# Refining a minibinder against an RQC-minor-1 family protein

The binder covered a mixed surface on its target, an RQC-minor-1 family DNA-binding protein from Bacillaceae: a helix bearing charged and hydrophobic side chains, neighbouring strands and loops, and the C-terminal tail. All structures and binding effects described here were computed, and none was measured.

Target sequence: MKSKVPNEEIKVILRAADEIIARGGRTLLAKILKGSREKKVLELGLDSCPVYGYFKSEKLEEIIQKIDWMVDYDFLDIEYHGKLPMIILQNGAGRLSPINIRMSF

Starting binder, 86 residues: GEEERRAQRRRLMREMHPEWRAIRDEVEREAARVSSNEGKAAILARSREANQDTLVAKFPGYSREQVLDVLPRFFFQLALMILLPQ

Predicted starting complex, target first:
Amino acid sequence: MKSKVPNEEIKVILRAADEIIARGGRTLLAKILKGSREKKVLELGLDSCPVYGYFKSEKLEEIIQKIDWMVDYDFLDIEYHGKLPMIILQNGAGRLSPINIRMSF
Amino acid sequence: GEEERRAQRRRLMREMHPEWRAIRDEVEREAARVSSNEGKAAILARSREANQDTLVAKFPGYSREQVLDVLPRFFFQLALMILLPQ
């Protein structure tokens, strides 16, 4: 049973997604939030992300569940480069936001 | 086709990110001084309008349509950061 991601955590995940800039998928995003020191994270300088390690006390699969919730509710999108799923920022044009945000663009 | 268009969008987002970071940081500073969501939304709208033509000009290897496809993605994310209640 997957519950709503709290608003504070939504903002944290969006900040990490902004820093990843379409350079990886759910797993890379989750590893940044976990505070992983794996080679790809360090090579891309993502350990300098302001929210690096925010979810260090949680299991990686729990972090991935939050990211999946964000995709399911149109806060984030998945776009494929070949077989590689990439996290990309939503454009908001065809969206349903859980909070019904109206914005001038 | 579609796969090529998506690859070009991802590339543009990466190239534009330093410019975006500066815009984001300024909007966050301005929005922090305003308490109402209406005021914060006005700051977001003004920033997008003020930066739109400059960004199109800065990335001449991309069409105006390509830049205008990317920019709302950055601003939508920022709007959520600023307007989503605690």

The binder's first helix began with arginines paired to target D18, E19 and E79. Its third helix lay across target L14 and L89, while its second reached target F105. Below, residues belong to the binder unless marked as the target's. Each candidate was built on the best design so far and replaced it only when predicted to be better.

## Candidate 1

With A45→R + M81→L + L84→I in place, the binder was predicted to underperform the starting design. Near the binder's C-terminus, I84 exchanged target I10 for target F75, and L81 added a backbone hydrogen bond to target K11. R45, on helix 2, only grazed the target's tail. These modest shifts did not explain the loss.

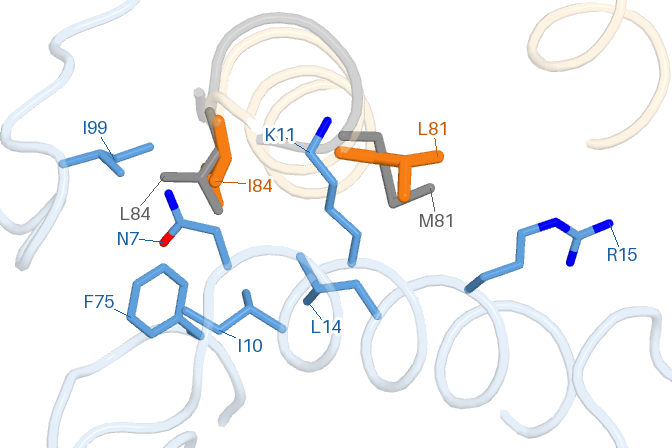
L84→I and M81→L near target N7, I10, K11 and F75, with old side chains gray, new ones orange and target residues blue. Only one of the repeated predictions is pictured each time, with dashes for its possible hydrogen bonds; the text counts only contacts that most of the models share.

## Candidate 2

Compared with the starting design, the binder carrying E4→R + E28→L showed a gain in predicted affinity, and both substitutions were kept. Neither helix 1 position gained a contact: R4 had no stable partner, and L28 merely brushed target R15, as the glutamate had. Removing two negative charges may have suited the target's acidic residues.

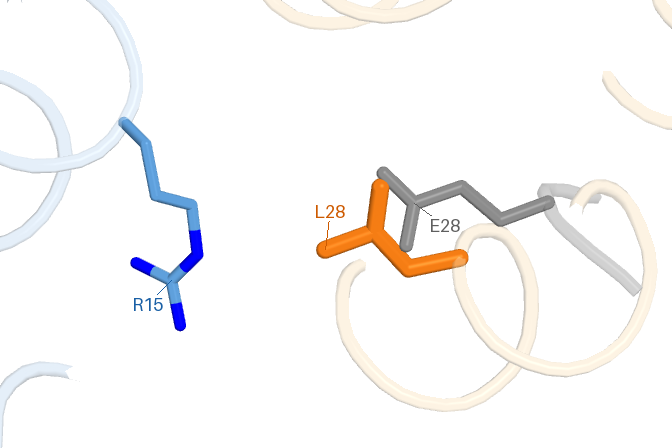
E28→L beside target R15.

## Candidate 3

In the R24→Y + R73→V + F75→I variant, predicted recognition of the target was far poorer than in the best design so far. No reliable bound arrangement emerged. R24 had formed salt bridges with target D18 and E19, and R73 had rested against target L89, Q90 and N91, whereas F75 had lacked a stable contact. Losing charge at 24 or reach at 73 may have been responsible.

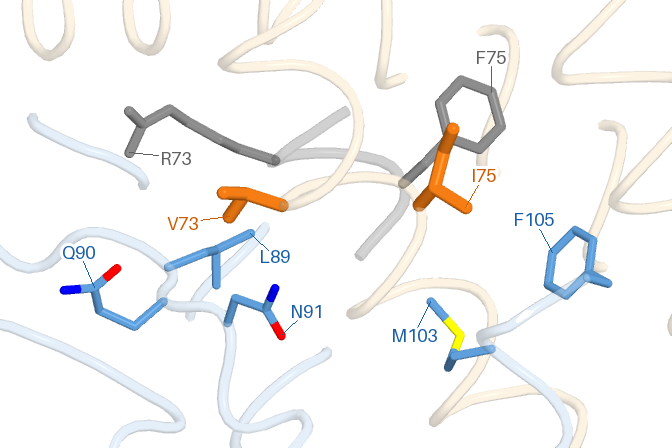
R73→V and F75→I with target L89, Q90, N91 and F105.

## Candidate 4

The R9→Q + R10→P + R14→K variant was dropped, with far worse predicted binding. The salt bridges from R9 and R10 to target E79 vanished, and K14 lost the arginine's hydrogen bond to the backbone of target A22. Proline, which lacks a backbone amide hydrogen, may also have disrupted helix 1.

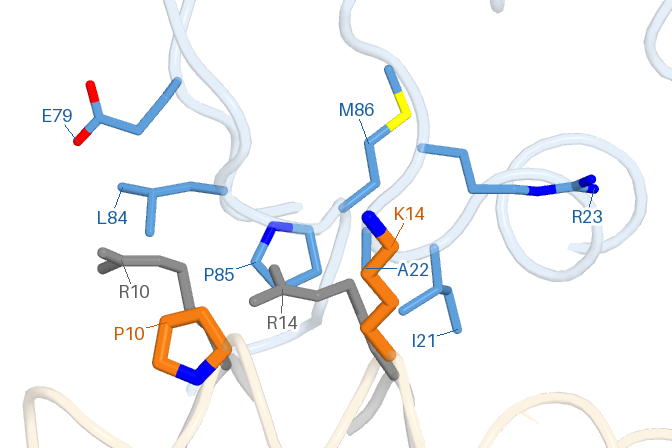
R10→P and R14→K near target A22, R23 and E79.

## Candidate 5

Against the target, L28→F + A45→R + N51→S made for an essentially unchanged binder in the prediction. The larger F28 settled against target R15, which leucine had only skimmed, without evident benefit. Positions 45 and 51 remained without stable partners.

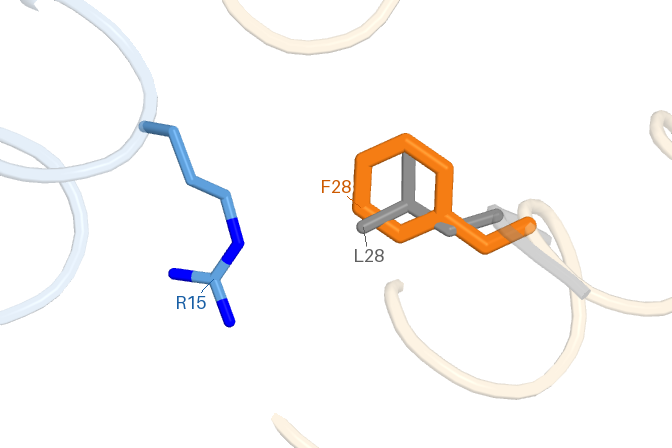
L28→F beside target R15.

## Candidate 6

With R21→E + L44→Y + R48→I in place, the binder was predicted to fall far below the best design so far, and could not be placed reliably. Of the replaced residues, only R21 had held a stable contact, a salt bridge to target E19. Reversing its charge probably turned attraction into repulsion, though the helix 2 substitutions could have contributed.

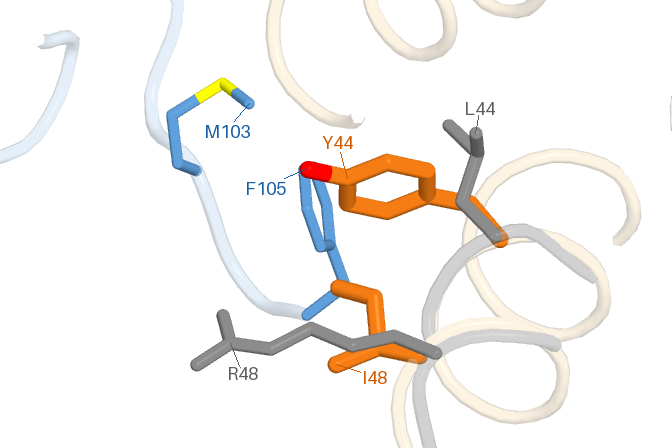
L44→Y and R48→I near target M103 and F105, with the variant overlaid on the earlier design's pose.

## Candidate 7

Compared with the best design so far, the binder carrying A45→R + R48→H + F76→R gained predicted affinity and took its place. R76 preserved phenylalanine's contacts with target Q90 and G92, reached target L96, and hydrogen-bonded to target Q90 and the backbone of target N91. Previously unengaged, positions 45 and 48 now met target M103 and F105, respectively. Together these additions apparently outweighed losses elsewhere, including R9's salt bridge.

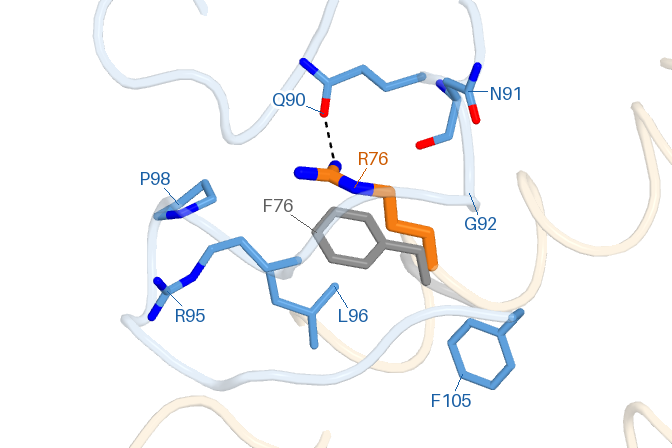
F76→R among target Q90, N91, G92 and L96.

## Candidate 8

In the E26→D + A41→E + P72→G variant, predicted recognition roughly equalled that of the best design so far. Position 26 stayed out of contact, E41 touched target M103 as alanine had, and G72 largely released target F105. That proline contact seemed dispensable.

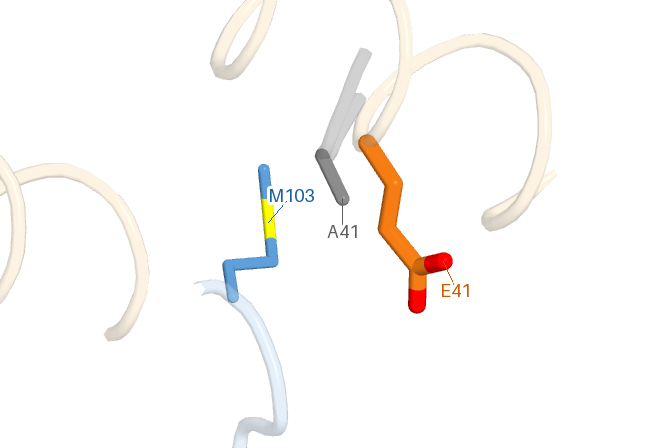
A41→E beside target M103.

## Candidate 9

The M13→Q + F74→Y + Q77→M variant was a keeper, predicted to bind better. Q13 gave up target A22 but hydrogen-bonded to the backbone of target L89, while Y74 stayed against target I21 and L89. On helix 3, M77 retained target L14 and L89 and added target D18. Flexible, nonpolar methionine plausibly suited the two leucines better than glutamine, although no substitution was tested alone.

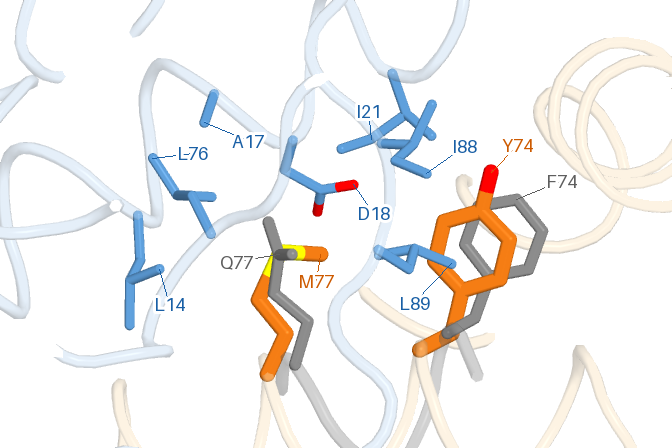
Q77→M and F74→Y against target L14, D18, I21 and L89.

## Candidate 10

Against the target, R9→P + R73→K + M77→E made for a worse predicted binder. E77 lost target L14 and put a negative charge beside target D18, probably an unfavourable pairing. K73 added a hydrogen bond to target N91. R9 had had little contact to lose, but proline may have strained its helix.

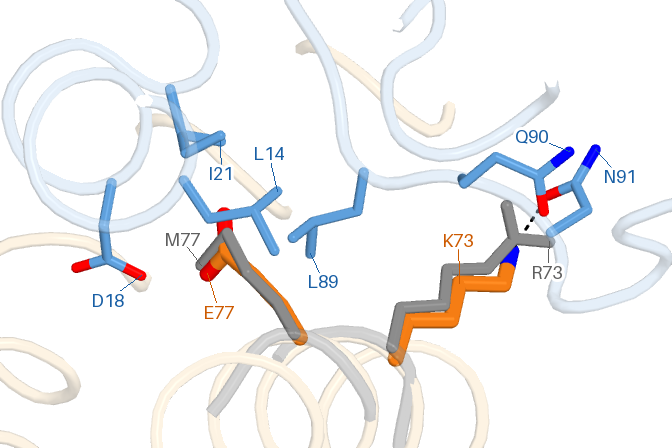
M77→E and R73→K near target L14, D18, L89 and N91.

## Candidate 11

With W20→N + L44→I + V70→F in place, the modelled binder underperformed the best design so far. The shorter N20 lost tryptophan's hydrogen bond to target D18, and Q13 parted from target L89. Those losses may have outweighed the new contacts of I44 with target M103, F70 with target I21, and Y74 with target D18.

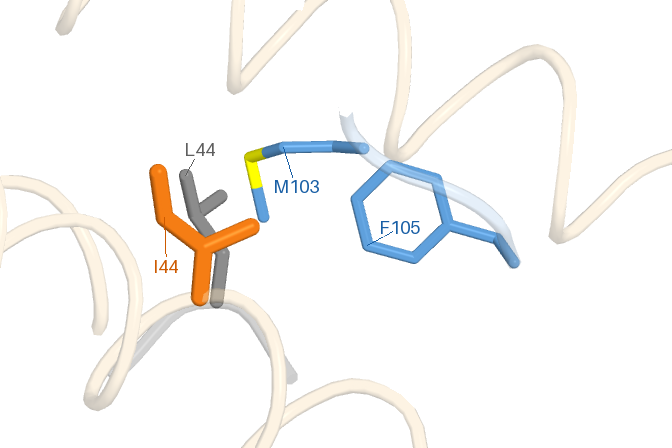
L44→I beside target M103 and F105.

## Candidate 12

Relative to the best design so far, the binder carrying W20→K + F75→Y showed little change in computed affinity. K20 replaced tryptophan's hydrogen bond to target D18 with a salt bridge and a bond to its backbone, suggesting that either donor could serve. Y75 kept the ring contact with target F105.

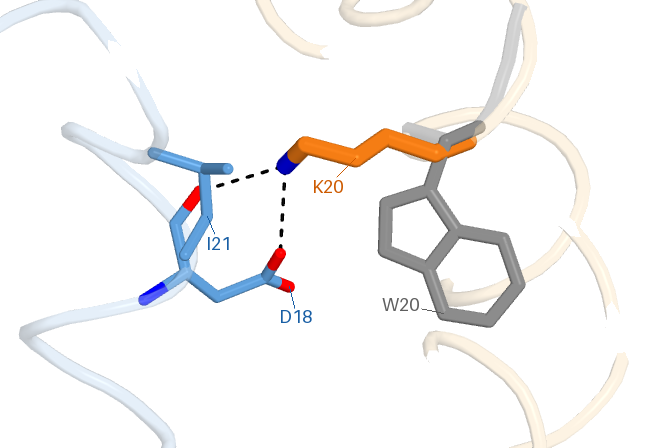
W20→K beside target D18 and I21.

## Candidate 13

In the Q13→L + Y74→F + M77→F variant, predicted recognition was poorer than in the best design so far. L13 lost glutamine's hydrogen bond to the backbone of target L89, while F74 kept the same partners. F77 touched more than methionine had, adding target A17, I21 and L76. More contact need not mean better fit: the rigid ring may have crowded the site, or the lost bond may have dominated.

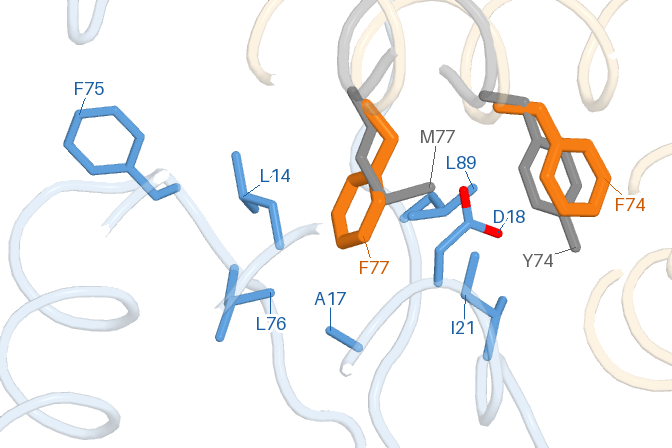
M77→F and Y74→F among target L14, A17, I21, L76 and L89.

## Candidate 14

The L84→Q + Q86→S variant brought no clear predicted gain or loss. Q84 surrendered leucine's contacts with target N7, I10, K11 and P98, and position 86 remained marginal. New backbone hydrogen bonds from L80 and M81 to target K11 may have compensated.

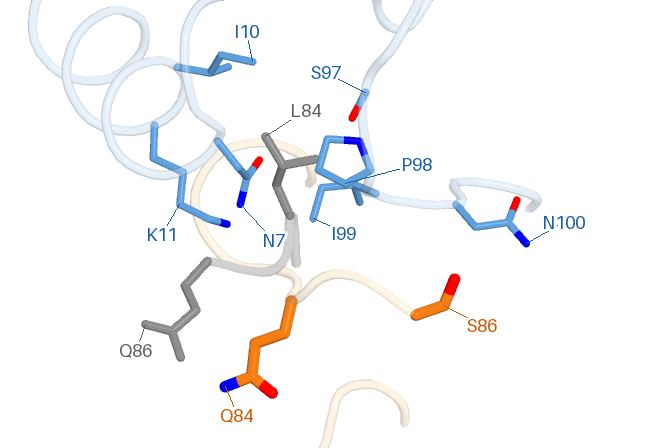
L84→Q and Q86→S near target N7, K11, P98 and I99.

## Candidate 15

Against the target, H17→R + V70→L + P85→A left predicted binding about the same. Position 17's hydrogen bond moved from the backbone of target D18 to that of target I21, perhaps offsetting the arginine's closeness to positively charged target R23. A85 lost a backbone bond to target N7, and position 70 stayed peripheral.

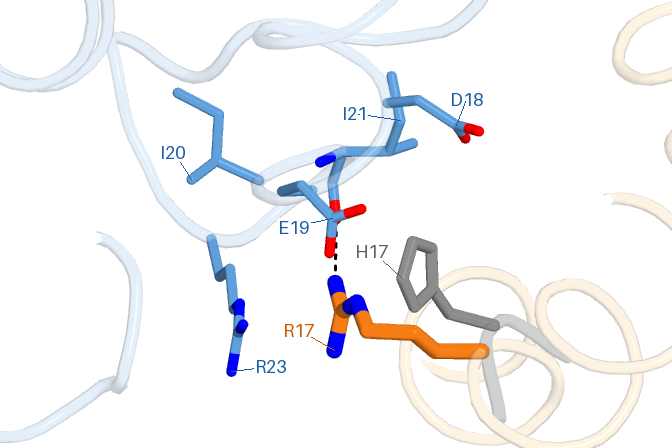
H17→R near target D18, I21 and R23.

## Candidate 16

With R45→K + R76→H in place, the binder was predicted to roughly match the best design so far. H76 lost the hydrogen bond to the backbone of target N91. K45 engaged the tail more closely than arginine had, touching target M103 and bonding to the backbone of target S104, so the effects may have cancelled.

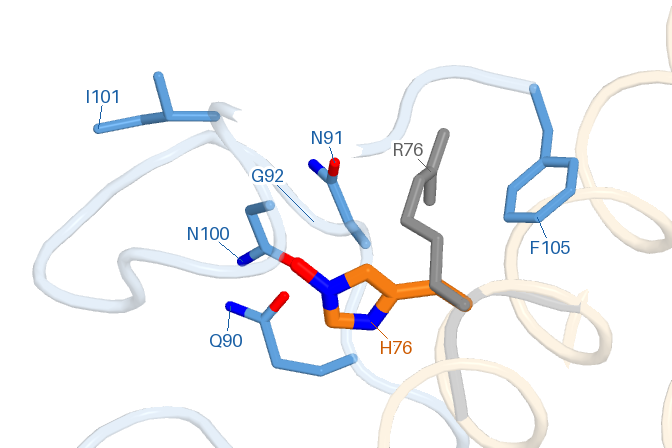
R76→H near target N91 and F105.

## Candidate 17

Compared with the best design so far, the binder carrying R10→A + L44→P + M77→F showed a large loss of predicted affinity. No trustworthy complex emerged. Alanine could not reproduce R10's salt bridge to target E79, proline may have distorted helix 2 where leucine had met target F105, and F77 may have crowded target L14 and L89.

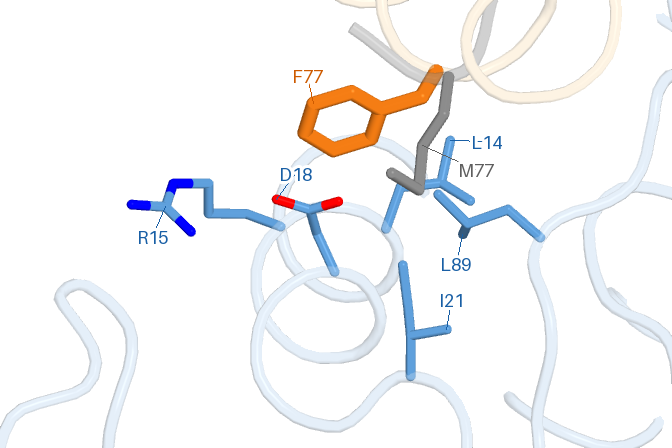
M77→F near target L14, D18 and L89.

## Candidate 18

In the R14→F + R73→I + Y74→F variant, predicted recognition was far poorer than in the best design so far, and the binder's placement was uncertain. R14 had lain against target R23, R73 against target L89 and N91, and Y74 against target I21 and L89. Earlier designs had accommodated F74, making the hydrophobic replacements of the arginines the likelier cause.

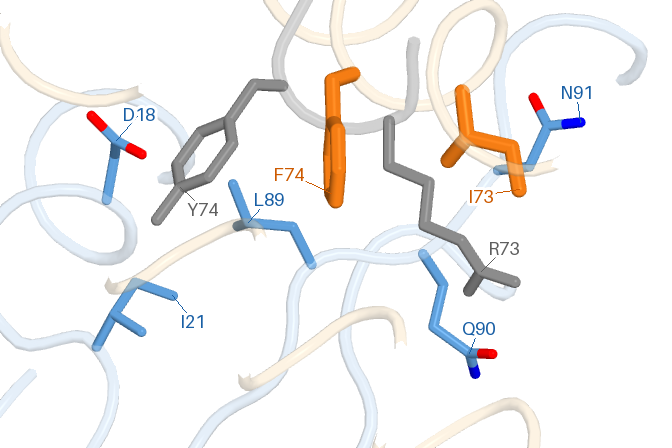
R73→I and Y74→F near target I21, L89 and N91.

## The resulting design

Candidate 9 was the best overall, predicted to bind far better than the start, with a confidently modelled interface. It carried E4→R + M13→Q + E28→L + A45→R + R48→H + F74→Y + F76→R + Q77→M.

Final sequence: GEERRRAQRRRLQREMHPEWRAIRDEVLREAARVSSNEGKAAILRRSHEANQDTLVAKFPGYSREQVLDVLPRYFRMLALMILLPQ

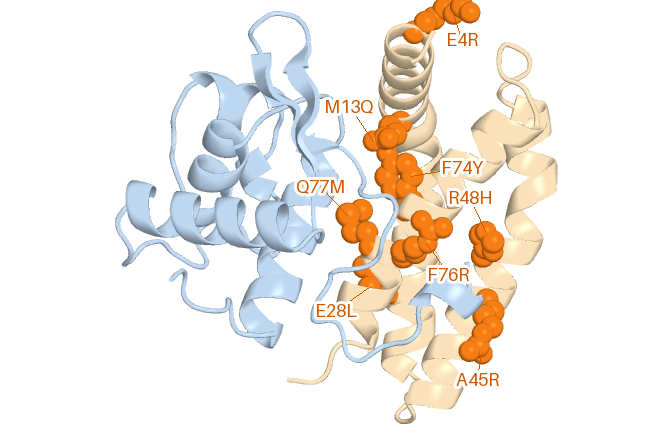
The final complex, with the target pale blue, the binder pale orange and side chains that differ from the start as orange spheres.

## What the target wanted

Because substitutions came in groups, each position's role remained an inference. On helix 1, the predictions favored arginines at 10, 21 and 24 facing target E79, E19 and D18, a long hydrogen-bond donor at 20, and glutamine at 13 reaching the backbone of target L89. On helix 3, they favored arginine at 73, an aromatic ring at 74 over target I21 and L89, and methionine at 77 between target L14 and L89. Contacts from 45, 48 and 76 to the target's loop and tail accompanied a gain, though 45 and 76 tolerated alternatives, as did the binder's C-terminus.

The predictions went against designs that put acids beside target D18 or E19, prolines within helices 1 and 2, phenylalanine at 77, or branched hydrophobic residues in place of R73.